Substitutions in a nanobody against a Paenibacillus dehydrogenase domain

The target is a dehydrogenase (DH) domain-containing protein from Paenibacillus.

Target sequence: MSIFRLESFEYGPIDSRYIQSVDVIMQNLGPKTFDALIQGFHASGLFHLSLYALQKFPEPGSTITINNILTHNIPFSLQIVTNTNTTAYTAITVYAKNNGVLVAMFSQNEFLLFDPN

Starting nanobody, numbered sequentially rather than by an antibody scheme: QVQLQESGGGLVQPGGSLRLSCAASGLTSSIAFMGWFRQAPGKEREFVAMIEWDDGDTDYADSVKGRFTISRDNGKNTVYLQMDSLKPEDTAVYYCAAFVLTGLSGGTPSVFESWGQGTQVTVSS

In silico complex, binder last:
């Protein structure tokens, strides 16, 4: 099990003041299907929850796109939880938008990785 | 750049066996997994078997489970497909594929596919 977390703050390196929404693209690069749980948090609590099965590469369902997760220009975190023991097969890209205009792109090296054990 | 060469195809009677080989050359140190696919006339290419390079874990299409075995020789950069209890439905061109992960040390990871030219397997009485 792997946990990827992206954090934003006002005036931080990922500056929430300029991020109204995000698009999340995930790809399974490996030979086995795995599940991904996507969570979004504000200080007020959970604002997004979704679950996807990512099919093995190169099947069509190996790539999942989640458009237009609204983050409302306030601090948010994204957490992605996978049921696989390796991060080598998980590709994550996040496009940050403000009023529909792309303002930043984050790759998975921008995520903090956690072992839940 | 990974180059793949398949061998071992041929004509065999129902119930017979064949062993396919796929030798990898070139930049092989980045291979993450390898597999076998097949294409019968008038059909789409379909998955047969795969093996993960580092841990040797395998998976099979339901239609071949219990009859086919994929294996790897670490010292030869070669994968094998042992095909037993062959049926006429197994008649196809068999393709070897290698899947290379890139971008692991910085940036977004991706997969590069390399494919062999194929080897014909014909199961006929």
């Amino acid at each position: 099990m792997s946990i990827f977390r992206l954090e934003s703050f006002e005036y931080g390196p990922i500056d929430s003041r300029y991020i109204q929404s995000v698009d999340v693209i995930m790809q399974n690069l490996g030979p086995k299907t795995f599940d991904a749980l996507i969570q979004g948090f504000h200080a007020s609590g959970l604002f997004h929850l979704s679950l996807y099965a990512l099919q093995k590469f190169p099947e069509p369902g190996s790539t999942i796109t989640i458009n237009n997760i609204l983050t409302h220009n306030i601090p948010f975190s994204l957490q992605i939880v996978t049921n696989t023991n390796t991060t080598a097969y998980t590709a994550i890209t996040v496009y940050a938008k403000n009023n529909g205009v792309l303002v930043a792109m984050f790759s998975q090296n921008e995520f903090l990785l956690f072992d839940p054990n | 750049q990974v180059q793949l060469q398949e061998s071992g195809g041929g004509l065999v009677q129902p119930g017979g066996s064949l062993r396919l080989s796929c030798a990898a050359s070139g930049l092989t140190s980045s291979i993450a997994f390898m597999g076998w696919f097949r294409q019968a006339p008038g059909k789409e290419r379909e998955f047969v078997a795969m093996i993960e390079w580092d841990d040797g874990d395998t998976d099979y299409a339901d239609s071949v489970k219990g009859r086919f075995t994929i294996s790897r020789d670490n010292g030869k950069n070669t994968v094998y497909l042992q095909m037993d209890s062959l049926k006429p439905e197994d008649t196809a061109v068999y393709y070897c594929a290698a899947f290379v992960l890139t971008g692991l040390s910085g940036g977004t990871p991706s997969v590069f596919e390399s494919w062999g030219q194929g080897t014909q397997v014909t199961v006929s009485s």

All structures and binding effects here are computational predictions, with no experimental measurement behind them.

1. Glycine 106, in the nanobody's CDR3 loop, has no steady contact with the target. What does changing it to arginine do? Prediction: The mutant comes out ahead of the starting design and becomes the incumbent, the design to beat. Arg106 only grazes the target's Asn109, so the contacts do not explain the gain.

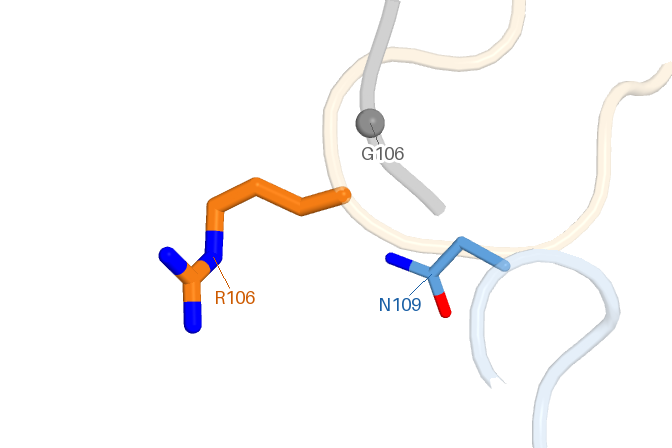
Glycine 106 to arginine beside target Asn109, with the old side chain gray, the new one orange and target residues blue, as in all close-ups. Dashes in these pictures mark polar contacts in a single prediction; a bond that most other predictions lack is treated as absent in the text.

2. CDR3's Glu113 rests against the target's Phe57. How does the substitution of glutamate 113 to aspartate fare? Prediction: Affinity is about unchanged, and the incumbent stays. Asp113 still touches Phe57, suggesting that this contact tolerates an acidic side chain one carbon shorter.

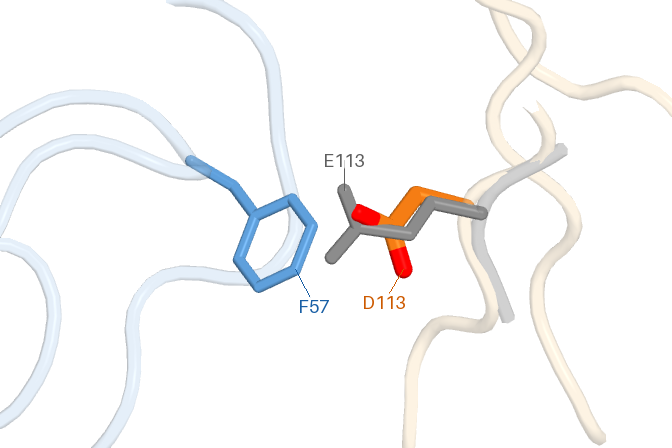
Glutamate 113 to aspartate, with target Phe57.

3. Val111 in CDR3 lies against the target's Leu29 and Phe57. What follows from changing valine 111 to serine? Prediction: The mutant falls far behind, with no reliable binding pose. A small, polar serine is probably a poor replacement for valine's methyl groups against two hydrophobic partners.

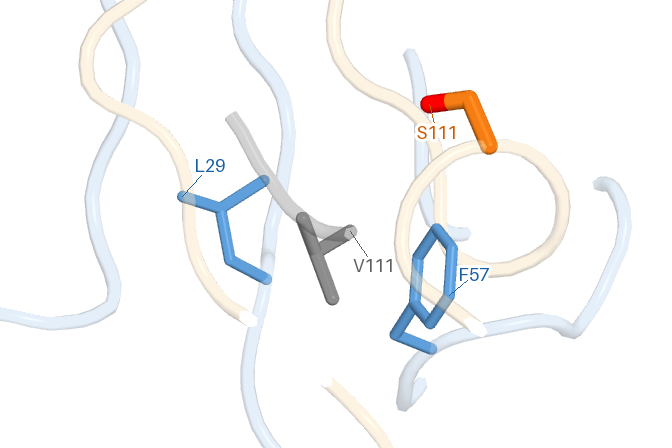
Valine 111 to serine, overlaid on the incumbent's pose, with target Leu29 and Phe57.

4. At the same contact with target Leu29 and Phe57, what about valine 111 to phenylalanine? Prediction: This mutant also underperforms badly in silico and cannot be placed with confidence. The ring is hydrophobic but probably too bulky, so the site seems to select for size as well as chemistry. Val111 stays.

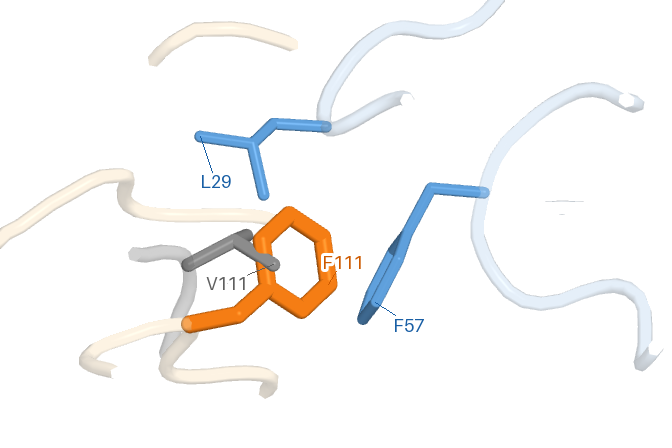
Valine 111 to phenylalanine, overlaid on the incumbent's pose, with target Leu29 and Phe57.

5. CDR3's Pro109 nestles against the target's Leu29, Ala91 and Gln108. What is the effect of proline 109 to histidine? Prediction: Affinity falls steeply, and no dependable pose emerges. Proline offers a compact nonpolar surface and restrains the backbone, and the larger, more polar histidine may forfeit both advantages.

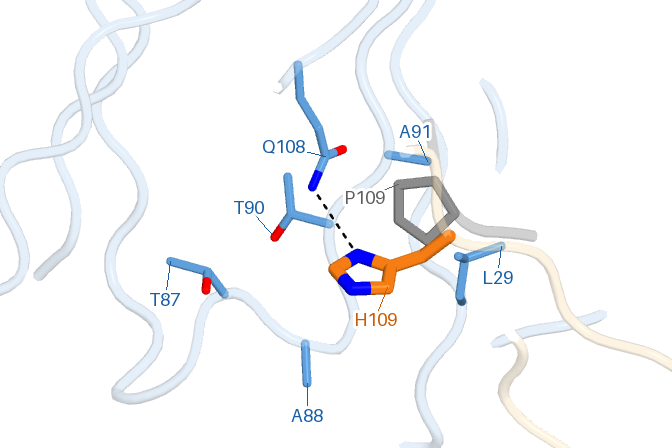
Proline 109 to histidine, with target Leu29, Thr87, Ala88, Thr90, Ala91 and Gln108.

6. Met50 in CDR2 touches the target's Pro31. How does methionine 50 to phenylalanine compare? Prediction: The mutant finishes about level and is not adopted. Phe50 reaches target Lys32 as well as Pro31, and the nanobody's Phe33 picks up target Leu29. Extra packing alone apparently earns little here.

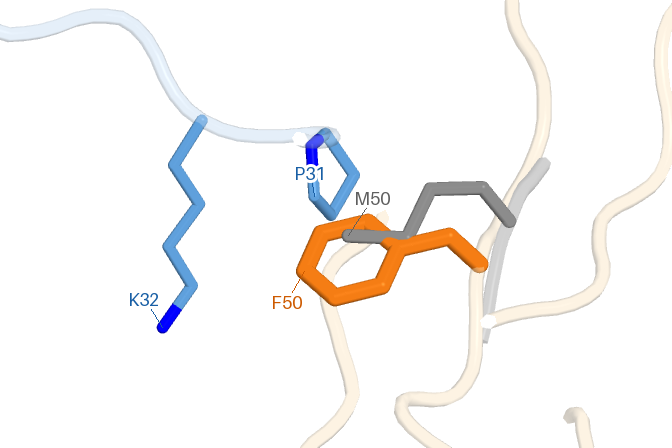
Methionine 50 to phenylalanine, with target Pro31 and Lys32.

7. CDR2's Asp59 forms a salt bridge with the target's Lys56. What happens on changing aspartate 59 to isoleucine? Prediction: The mutant is expected to bind far more weakly, and its placement is uncertain. Isoleucine cannot pair with lysine's positive charge, which is the likely cost.

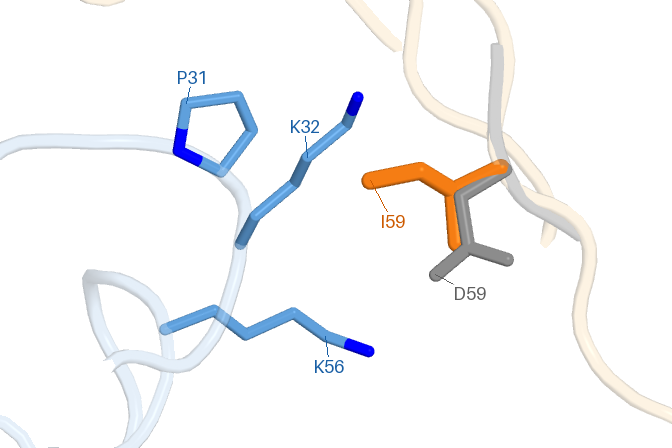
Aspartate 59 to isoleucine, overlaid on the incumbent's pose, with target Pro31, Lys32 and Lys56.

8. The incumbent still has Met50 against target Pro31. What does methionine 50 to tyrosine do? Prediction: The mutant outperforms in silico and becomes the incumbent, keeping Arg106. Tyr50 contacts target Pro31 and Lys56 and hydrogen-bonds to the backbone of Phe57. The nanobody's Phe33 gains target Leu29, while its Glu52 loses a salt bridge to target Lys32. Since phenylalanine brought no gain, the hydroxyl and its backbone bond probably make the difference.

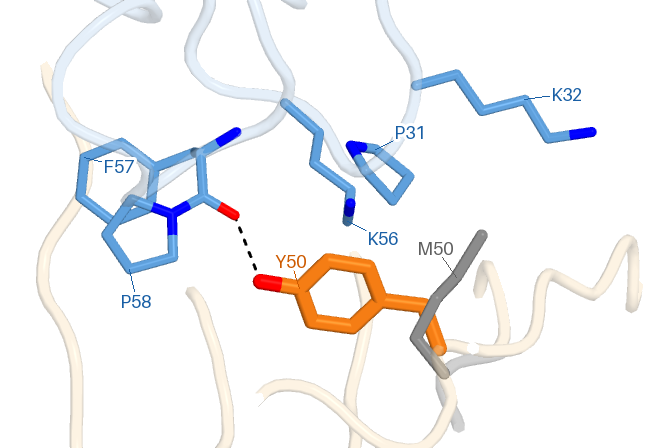
Methionine 50 to tyrosine, with target Pro31, Lys32, Lys56, Phe57 and Pro58.

9. Phe33 in CDR1 now lies across the target's Leu29, Gly30, Pro31 and Tyr89. How does phenylalanine 33 to tyrosine fare? Prediction: Affinity rises, and Tyr33 joins Tyr50 and Arg106 in the new incumbent. It keeps that packing and adds a hydrogen bond to the backbone of Leu29, while the nanobody's Leu104 comes to touch target Gln108. The hydroxyl likely helps by satisfying a polar backbone group without disturbing the ring's fit.

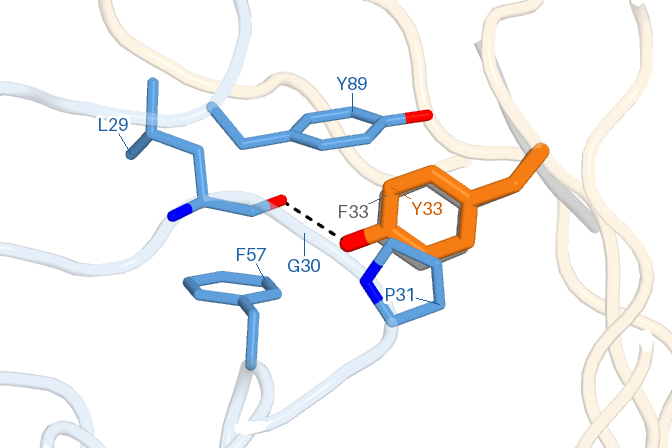
Phenylalanine 33 to tyrosine, with target Leu29, Gly30, Pro31, Phe57 and Tyr89.

10. CDR3's Phe99 sits against the target's Phe57. What comes of phenylalanine 99 to valine? Prediction: The mutant comes out far behind. Val99 still touches Phe57, but the nanobody's Phe37 loses target Pro58, and its Tyr50 loses both target Lys56 and the bond to the Phe57 backbone. New contacts from the nanobody's Ala32, Tyr50 and Arg106 to target Tyr89, Lys32 and Asn109, respectively, do not compensate. The large ring may help seat the target loop around Phe57.

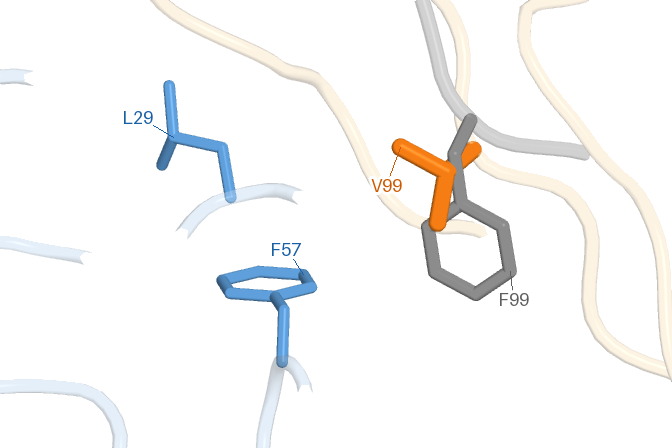
Phenylalanine 99 to valine, with target Leu29 and Phe57.

11. The incumbent's Tyr50 touches target Pro31 and Lys56 and bonds to the Phe57 backbone. What about tyrosine 50 to histidine? Prediction: The mutant binds more weakly in the model and is set aside. His50 keeps only the Pro31 contact. Although histidine can form hydrogen bonds, it is probably too short to make tyrosine's.

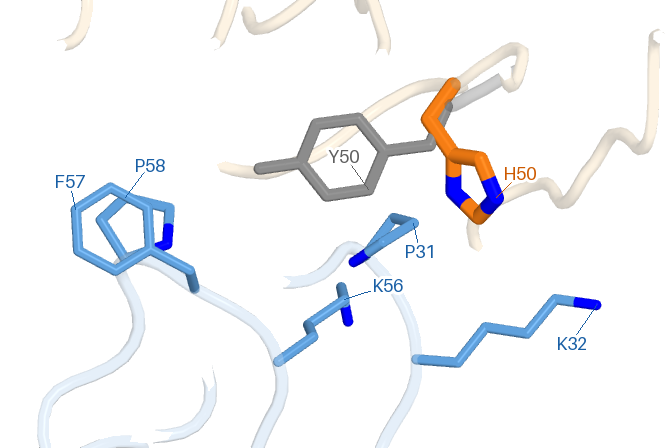
Tyrosine 50 to histidine, with target Pro31, Lys32, Lys56, Phe57 and Pro58.

12. Gly107 in CDR3 makes a backbone-to-backbone hydrogen bond with the target's Asn109. What does glycine 107 to lysine do? Prediction: Affinity drops sharply. The bond disappears, Lys107 merely brushes Asn109, and the nanobody's Leu104 loses target Gln108. This close approach to a target helix may need glycine's small size or backbone freedom.

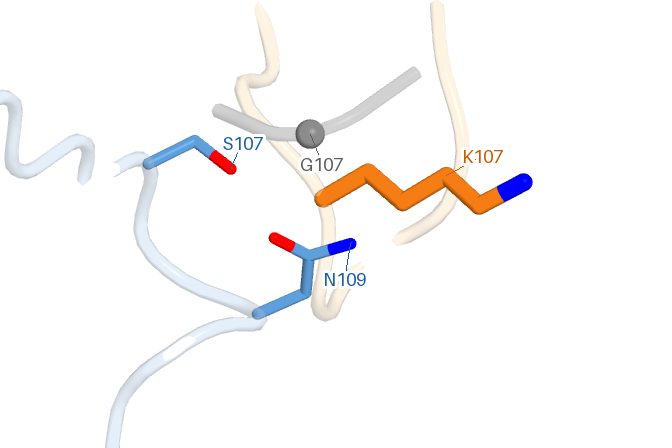
Glycine 107 to lysine, with target Ser107 and Asn109.

13. Tyr50 spans target Pro31, Lys56 and the Phe57 backbone. With Tyr33 now present, what is the effect of reverting tyrosine 50 to methionine? Prediction: The mutant underperforms in silico, so Tyr50 stays. Met50 touches only Pro31, suggesting that tyrosine's extra interactions still count alongside Tyr33.

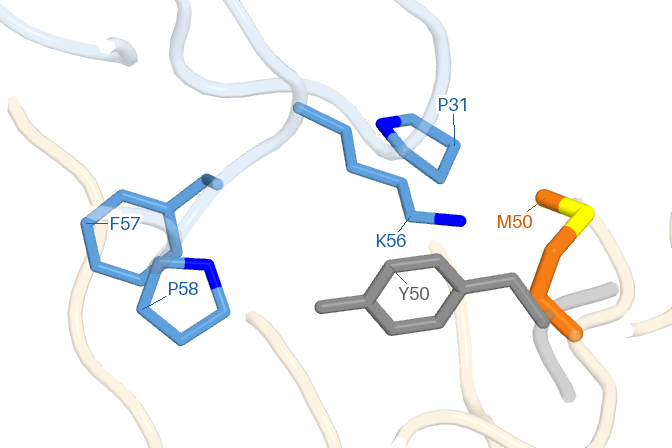
Tyrosine 50 to methionine, with target Pro31, Lys56, Phe57 and Pro58.

14. The incumbent retains Phe99 against target Phe57. How does phenylalanine 99 to glycine compare? Prediction: The mutant trails by a wide margin and has no trustworthy pose. Removing the side chain probably leaves a gap beside Phe57 and may loosen CDR3. As with valine, less bulk is costly.

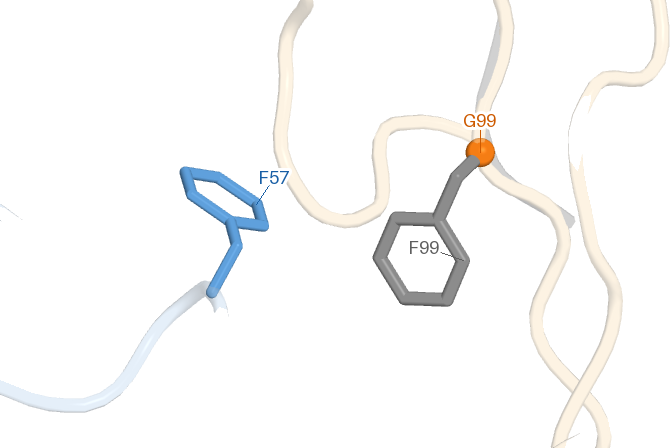
Phenylalanine 99 to glycine, overlaid on the incumbent's pose, with target Phe57.

15. Tyr50 again starts with its contacts to target Pro31, Lys56 and the Phe57 backbone. What follows from tyrosine 50 to asparagine? Prediction: The mutant roughly ties with the incumbent, which is kept. Asn50 gives up Lys56 and Phe57, but touches Pro31 and hydrogen-bonds to its backbone. A bond to the target backbone may therefore matter more than size here: tyrosine and asparagine each make one, while methionine, phenylalanine and histidine do not.

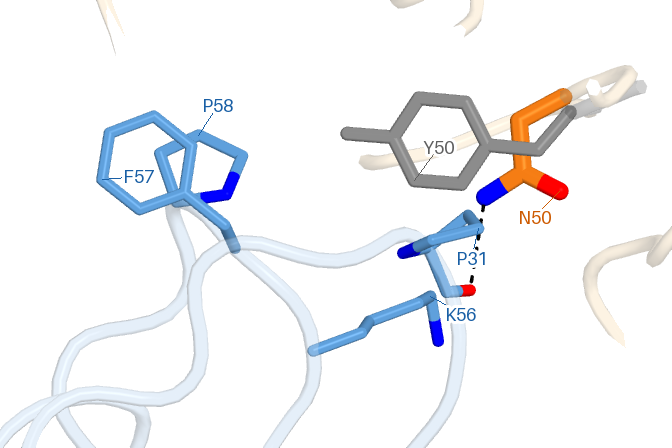
Tyrosine 50 to asparagine, with target Pro31, Lys56, Phe57 and Pro58.

16. CDR1's Tyr33 covers target Leu29, Gly30, Pro31 and Tyr89 and bonds to the Leu29 backbone. What happens with tyrosine 33 to arginine? Prediction: Binding is expected to be much weaker, and the model finds no convincing pose. Arginine can donate hydrogen bonds, but a flexible, charged chain probably suits this largely nonpolar patch much less well than an aromatic ring.

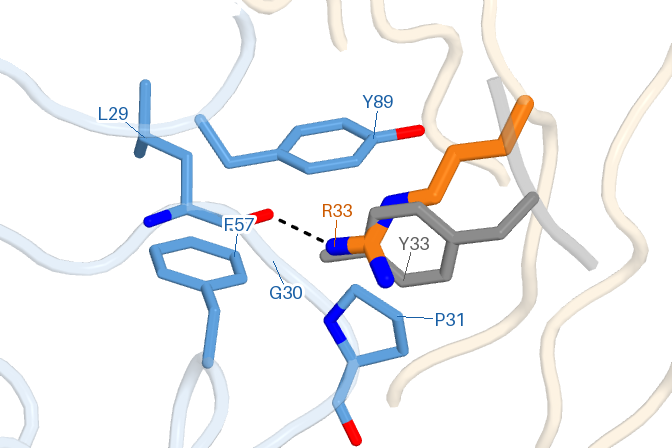
Tyrosine 33 to arginine, with target Leu29, Gly30, Pro31, Phe57 and Tyr89.

17. Leu101 in CDR3 fits against the target's Leu29, Ala88 and Tyr89. What does leucine 101 to phenylalanine do? Prediction: The mutant comes out far behind. Phe101 keeps Ala88 and Tyr89 but loses Leu29. The nanobody's Tyr50 trades target Lys56 and the Phe57 backbone bond for Lys32, and target Pro58 meets the nanobody's Glu113 instead of its Phe37. The larger ring seems to shift the interface out of its preferred fit.

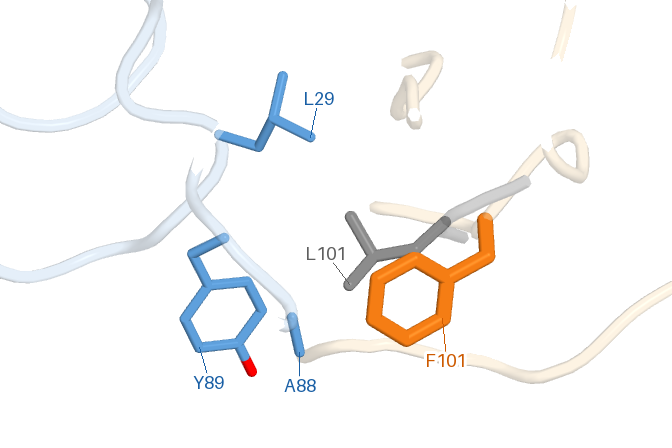
Leucine 101 to phenylalanine, with target Leu29, Ala88 and Tyr89.

The best design overall is mutant 9, combining glycine 106 to arginine, methionine 50 to tyrosine and phenylalanine 33 to tyrosine. It comes out far ahead of the start in the prediction, with a confidently modelled interface.

Final sequence: QVQLQESGGGLVQPGGSLRLSCAASGLTSSIAYMGWFRQAPGKEREFVAYIEWDDGDTDYADSVKGRFTISRDNGKNTVYLQMDSLKPEDTAVYYCAAFVLTGLSRGTPSVFESWGQGTQVTVSS

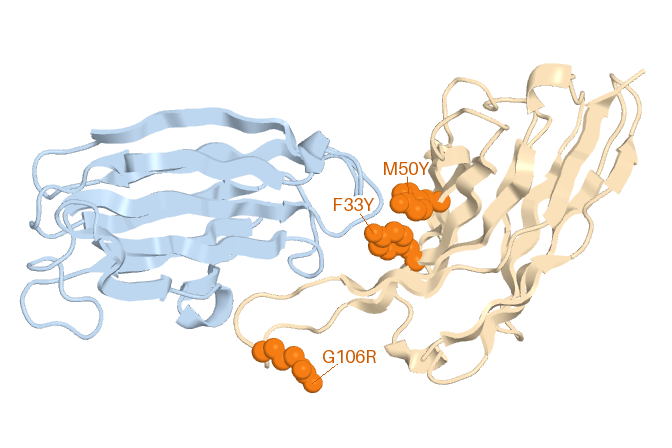
The final complex, with the target pale blue, the nanobody pale orange and side chains that differ from the start as orange spheres.

For this target, the predictions favor closely fitted hydrophobic packing around its Leu29, Pro31, Phe57 and Tyr89, supported by hydrogen bonds to its backbone. On the nanobody, that means an aromatic ring at 33, preferably tyrosine, and a backbone-bonding side chain at 50, either tyrosine or asparagine. CDR3 does best with a large ring at Phe99, aliphatic Leu101 and Val111, compact Pro109 and glycine at 107. Asp59 is worth keeping opposite target Lys56, and either acidic residue serves at 113. Arg106 is favored for reasons that remain unclear. The nanobody's Thr108 also hydrogen-bonds to target Ile92, Thr93 and Gln108, though no mutant tests its importance.

The predictions argue against shrinking nanobody position 99, placing phenylalanine at 101 or 111, and replacing Asp59's charge with a hydrophobic group. They equally discourage arginine at 33, lysine at 107, histidine at 109 and serine at 111.